Side-chain swaps in a minibinder against a BLUF domain protein

The target was a BLUF domain-containing protein from Aureimonas glaciei, possibly a single domain of it: MPIRIVYASQVCPYVGRQEMHAIVSLADESNRRDGITGVVAFDEFQVIQVLEGPRDVVEALYDRILKDDRDEGILTLQKHEIETARFPDWTMIERPIADVLMLINDLI

The starting design was a 79-residue minibinder: EEVSDDEEEEMDREIELMVREVRRTPSPKANILARILLSGLESVEREHRRGSSESPEEYRRRYFRLLRAFFKLFRELRQ

This is the structural model for those sequences.
């Protein structure tokens, strides 16, 4: 039973933009193997991310994200079951933050 | 989509409501939401500057689409 989780966070200042891109790239590989798809945006230290996939896998990933001490705060924006993934052919893709906000509006 | 005068007035009210709520009870969640909105608005402006071919009317449409999306989300989270 697939779900979607959308969250926003602020990353600790010591995490730079290049380090953020590297983390996203590594996470993208792991998410692809687990059947997780979605989109991510970050600007300086603000992150917004959409995660879609099997419930157990997505929830396990989100639990790890919530426990990660590289974030100064995490806000769950949406969490609910879905019938069809919005991004079924895409692994984690970096998009501008305005684009992701508008994509979230389309998902509701 | 075109932005009507009625839509602008509604969005002005929603902005005023959000500012009032953040002032009344500052919280980590309210701070995250405020920073997300500011980052989104800066993103729209930055893309407009980089794009150079975007007309003022196209810029205004993207700007209000972002505000509309944000306030839809803001209303969902108040519950």
């Amino acid at each position: 039973m697939p779900i979607r989780i959308v969250y926003a966070s602020q990353v600790c200042p010591y995490v730079g933009r290049q380090e953020m891109h590297a983390i996203v790239s590594l996470a993208d590989e792991s998410n692809r193997r687990d059947g997780i798809t979605g989109v991510v945006a970050f600007d300086e230290f603000q992150v917004i991310q959409v995660l879609e996939g099997p419930r157990d896998v997505v929830e396990a990933l989100y639990d790890r994200i919530l426990k990660d001490d590289r974030d100064e705060g995490i806000l769950t924006l949406q969490k609910h079951e879905i019938e069809t993934a919005r991004f079924p052919d895409w692994t984690m893709i970096e998009r501008p933050i305005a684009d992701v906000l508008m994509l979230i509006n389309d998902l509701i | 989509e075109e932005v009507s005068d009625d839509e602008e007035e509604e969005m002005d009210r929603e902005i005023e409501l959000m500012v009032r709520e953040v002032r009344r009870t500052p919280s980590p969640k309210a701070n995250i939401l405020a920073r997300i909105l500011l980052s989104g608005l800066e993103s729209v402006e930055r893309e407009h500057r980089r794009g150079s071919s975007e007309s003022p009317e196209e810029y205004r449409r993207r700007y209000f689409r972002l505000l509309r999306a944000f306030f839809k989300l803001f209303r969902e989270l108040r519950q």

The target site spanned strand residues, including Q10, Q46 and L75, and a helix running from I97 past N105, with P96, D43 and I108 in loops. All structures and binding effects here were computed, not measured. Each mutant was made from, and compared with, the best design so far, called the parent sequence. The starting design had no reliably modelled placement on the target.

For the binder swaps R65W and E76V, the predicted binding verdict was unfavorable. Both replaced charged residues of helix 3 with hydrophobic ones. The placement remained uncertain, so no contact could explain the decline.

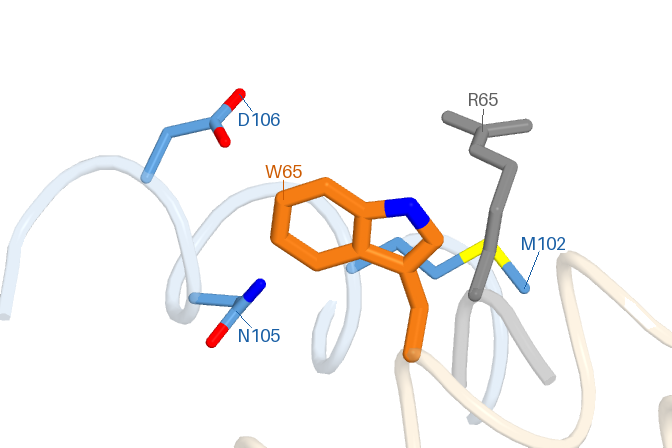
R65W near target M102, N105 and D106, with the old side chain in gray, the new one in orange and target residues in blue. These views use one predicted model apiece and draw its polar contacts as dashes; the discussion ignores those that don't recur across predictions.

Under S39E and L66Y, predicted binding was essentially unaffected. E39, in helix 2, hydrogen-bonded to target Q46, and Y66, in helix 3, lay against target A98, L101 and M102. These plausible contacts brought no clear gain, and neither swap was kept.

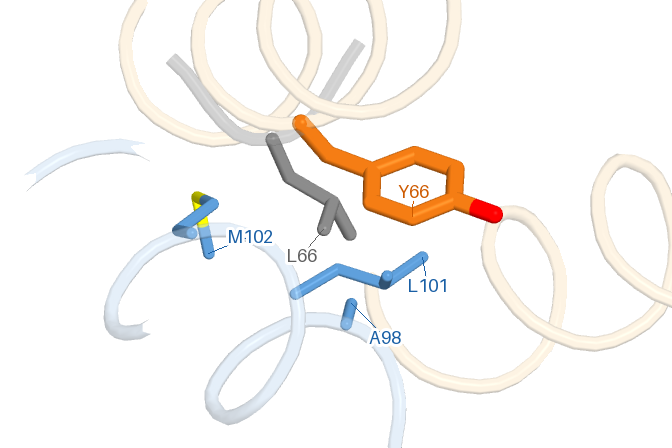
L66Y with target A98, L101 and M102.

S39V, compared with the parent sequence, produced about equivalent predicted binding. The valine rested against target D43 and I97, but adding a small hydrophobic group here was apparently not enough.

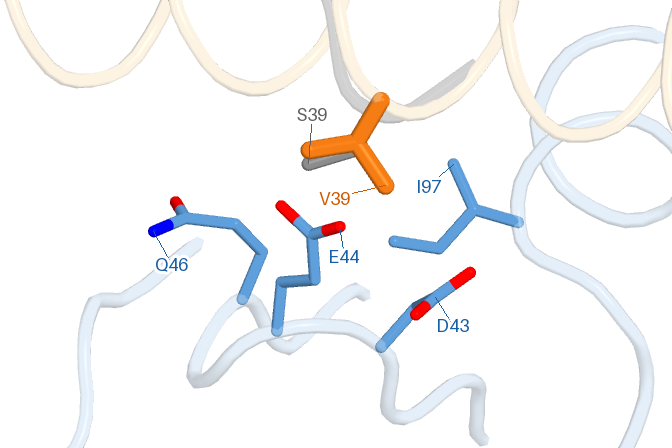
S39V with target D43, E44, Q46 and I97.

The computed verdict on K29F and L73W was unfavorable. Aromatic side chains in helices 2 and 3 left the binder's placement unresolved, with no dependable contacts to interpret.

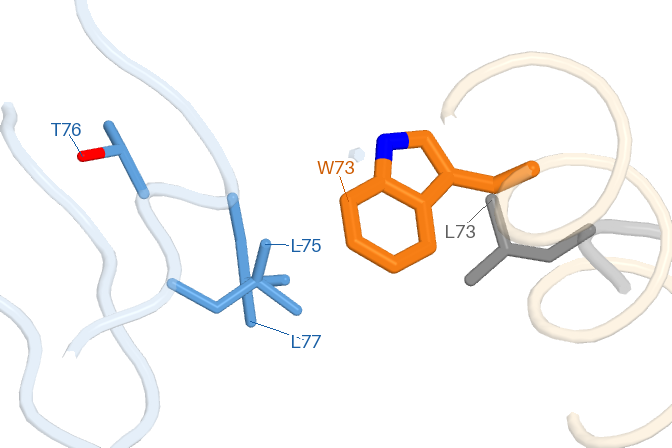
L73W near target L75, T76 and L77, with the old binder superposed on the new pose.

Under K29G and S43E, predicted binding was better, and this mutant became the parent sequence. The binder now had a defined placement. G29 only grazed target L75, whereas E43, in helix 2, lay against target P96 and I97 and hydrogen-bonded to the backbone of I97 and A98. Backbone NH groups at the start of a helix lack partners and suit a carboxylate, so E43 plausibly capped the target helix. The two swaps were not tested separately.

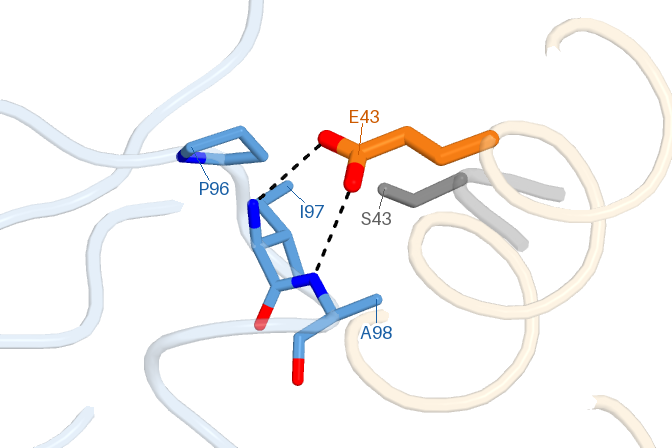
S43E with target P96, I97 and A98.

K72L produced looser predicted binding. The helix 3 lysine had lightly touched target N105 and I108, and the leucine grazed only N105. Lost reach or charge may have mattered, although such faint contacts explained little.

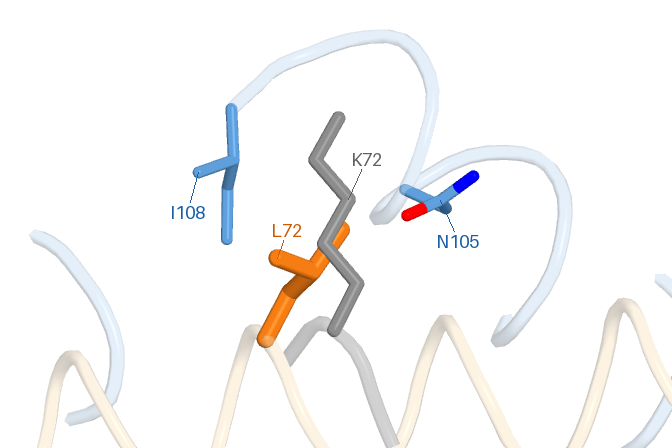
K72L with target N105 and I108.

For R35A, the predicted verdict was unfavorable. Both arginine and alanine at this helix 2 position contacted target Q46. The contacts therefore did not account for the loss, though a long polar side chain may better suit a glutamine neighbor.

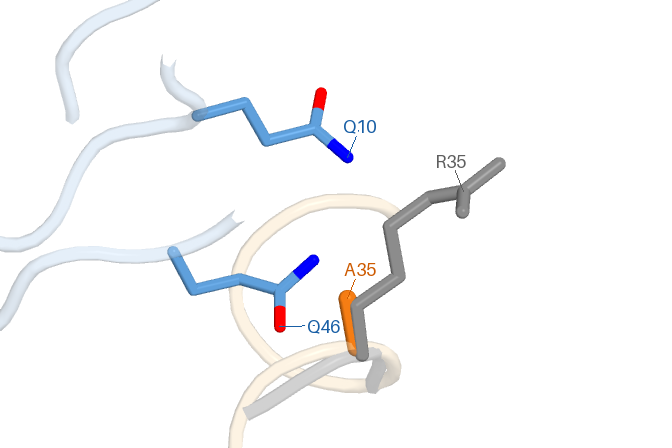
R35A with target Q10 and Q46.

Under I36Y and E43A, predicted binding was far worse, and the defined placement was lost. I36 had nestled among target A8, Q46, I48 and L101, where tyrosine may have been too bulky. Alanine also could not make the side-chain hydrogen bonds of E43. Either swap could have been responsible.

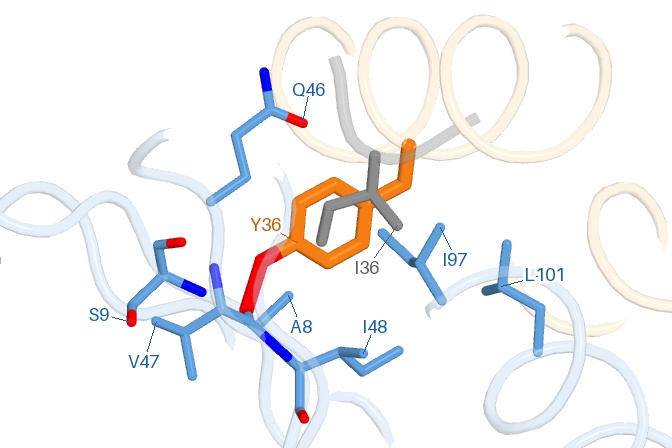
I36Y with target A8, S9, Q46, V47, I48, I97 and L101.

R35E with K72Q produced looser predicted binding. E35 still met target Q46, while Q72 brushed target N105 but no longer I108. As with R35A and K72L, the decline accompanied removal of positive charge, which may be useful against this acidic target.

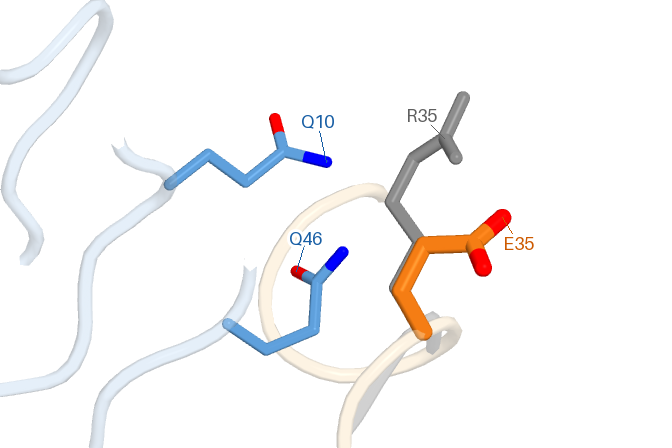
R35E with target Q10 and Q46.

The computed verdict on E43K and L73M was strongly unfavorable, and the binder could no longer be placed reliably. Lysine cannot accept hydrogen bonds from the backbone of target I97 and A98. L73 had contacted target I104, and the effect of methionine there could not be separated.

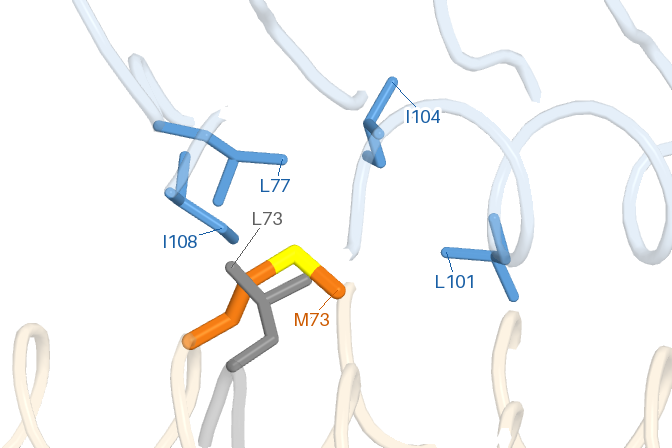
L73M with target L77, L101, I104 and I108.

Under E43L alone, predicted binding was far worse, again without a defined placement. Leucine could in principle cover target P96 and I97, but its side chain cannot hydrogen-bond. This single swap showed that the interface depended on E43, most likely through its carboxylate.

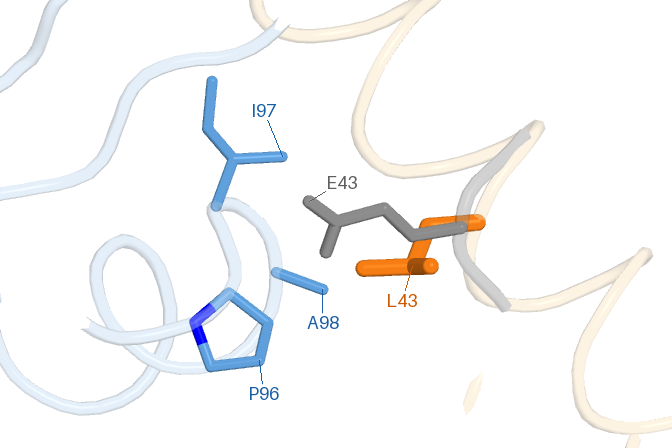
E43L with target P96, I97 and A98.

R35E with E43I produced much looser predicted binding and an uncertain placement. R35E had earlier left the binder docked, so the likelier cause was isoleucine, which offered the target backbone no acceptor.

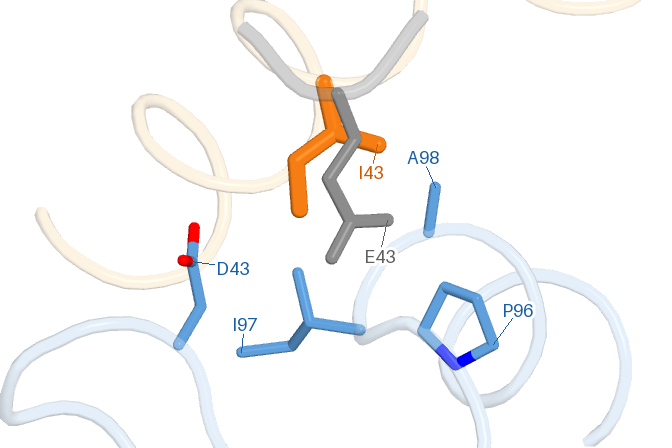
E43I with target D43, P96, I97 and A98.

For A69V, the predicted verdict was favorable, and the swap was carried forward. The helix 3 alanine had contacted target N105, and valine reached L101 as well, probably filling space beside the target helix. Helix 2 also adjusted: binder I32 gained contact with target L75, and binder I36 traded L101 for I97.

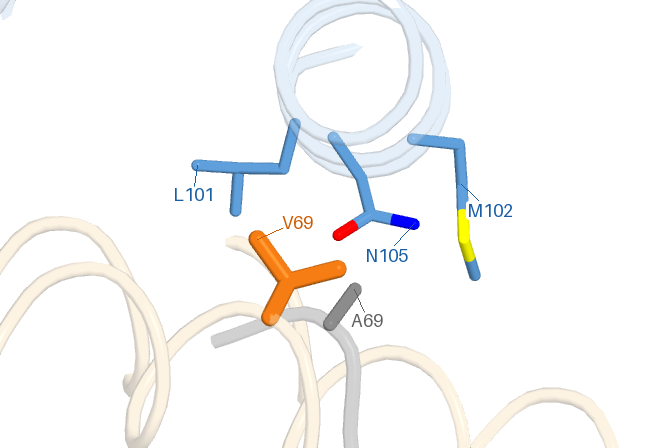
A69V with target L101, M102 and N105.

Under L37F and R50N, predicted binding was better, giving a new parent sequence. In helix 2, L37 had only skimmed target L101, whereas the larger F37 sat against it. Position 50 made no consistent target contact before or after, so F37 was the likelier contributor, though it was not tested alone. Binder L33 gained target L75 and I36 regained L101. In exchange, binder L66 lost target A98, V69 lost L101, and K72 lost a hydrogen bond to the N105 backbone.

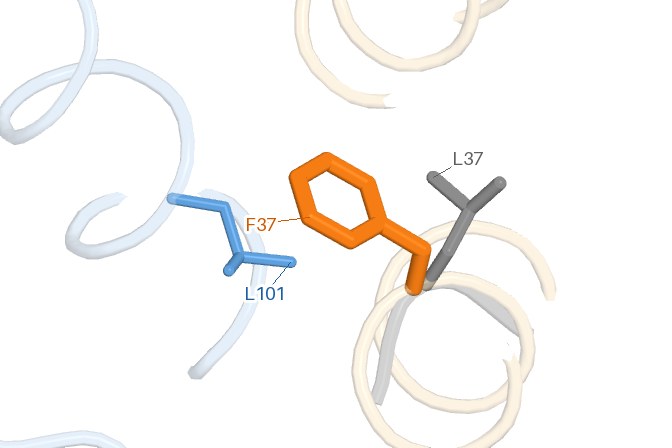
L37F with target L101.

I32L with R65K produced looser predicted binding. I32, in helix 2, had covered target strand residues A8, S9, Q10, G73, I74 and L75. Leucine kept A8 and S9 and reached Q46 but left the rest, and binder R35 lost Q10. K65 retained target M102 and added N105, while binder S39 and L77 gained target D43 and L75, respectively, without offsetting the loss.

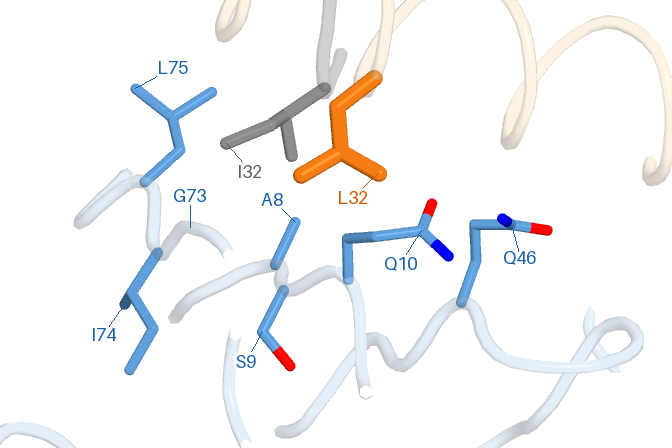
I32L with target A8, S9, Q10, Q46, G73, I74 and L75.

The computed verdict on I32L with R68S was unfavorable. Position 68 had no persistent target contact in either form. L32 kept Q10 this time but again left G73, I74 and L75, and the shifts at binder R35, S39 and L77 recurred, with E43 also touching target A98. The repeated loss suggested that isoleucine's branching fitted the strand surface better than leucine's.

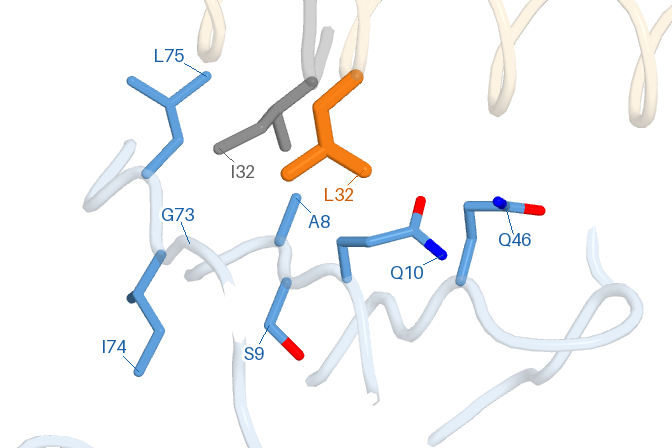
I32L, from the mutant with R68S, beside target A8, S9, Q10, Q46, G73, I74 and L75.

Under L33K and E43D, predicted binding was far worse, and the defined placement disappeared. Lysine put a charge where L33 had met hydrophobic target L75. Aspartate kept the carboxylate but, one carbon shorter, may have failed to reach the target backbone. The two effects could not be distinguished.

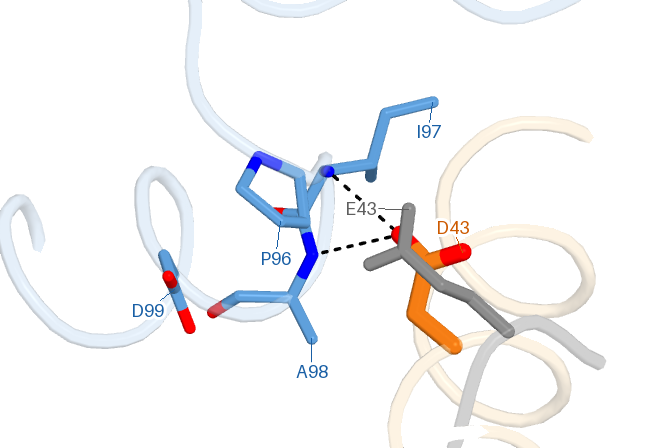
E43D with target P96, I97, A98 and D99.

The best design carried K29G, L37F, S43E, R50N and A69V. It had a confidently modelled interface and far better predicted binding than the start: EEVSDDEEEEMDREIELMVREVRRTPSPGANILARIFLSGLEEVEREHRNGSSESPEEYRRRYFRLLRVFFKLFRELRQ

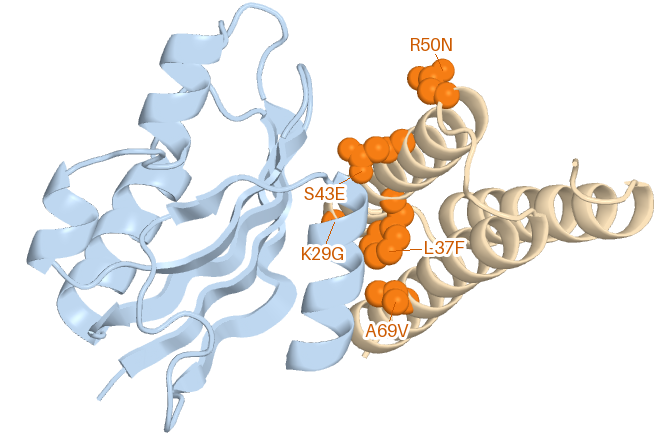
The final complex, with the target in pale blue, the binder in pale orange and side chains that differ from the start as orange spheres.

The predictions favored, above all, glutamate at binder position 43, hydrogen-bonded to the backbone of target I97 and A98. Beside it they favored a hydrophobic face on helix 2, with I32 on the target strands, L33 on L75, I36 among Q46, I48, I97 and L101, and F37 on L101. At the polar edge, binder R35 hydrogen-bonded to target Q10, and S39 to D43 and Q46. Helix 3 followed the target helix, with R62, R65 and L66 at M102, valine preferred over alanine at position 69 beside N105, K72 hydrogen-bonded to N105, and L73 against I108.

The predictions argued against replacing E43 or removing the long basic side chains at positions 35 and 72. Leucine at 32, tyrosine at 36 and lysine at 33 also appeared best avoided, although each was tested only alongside another swap.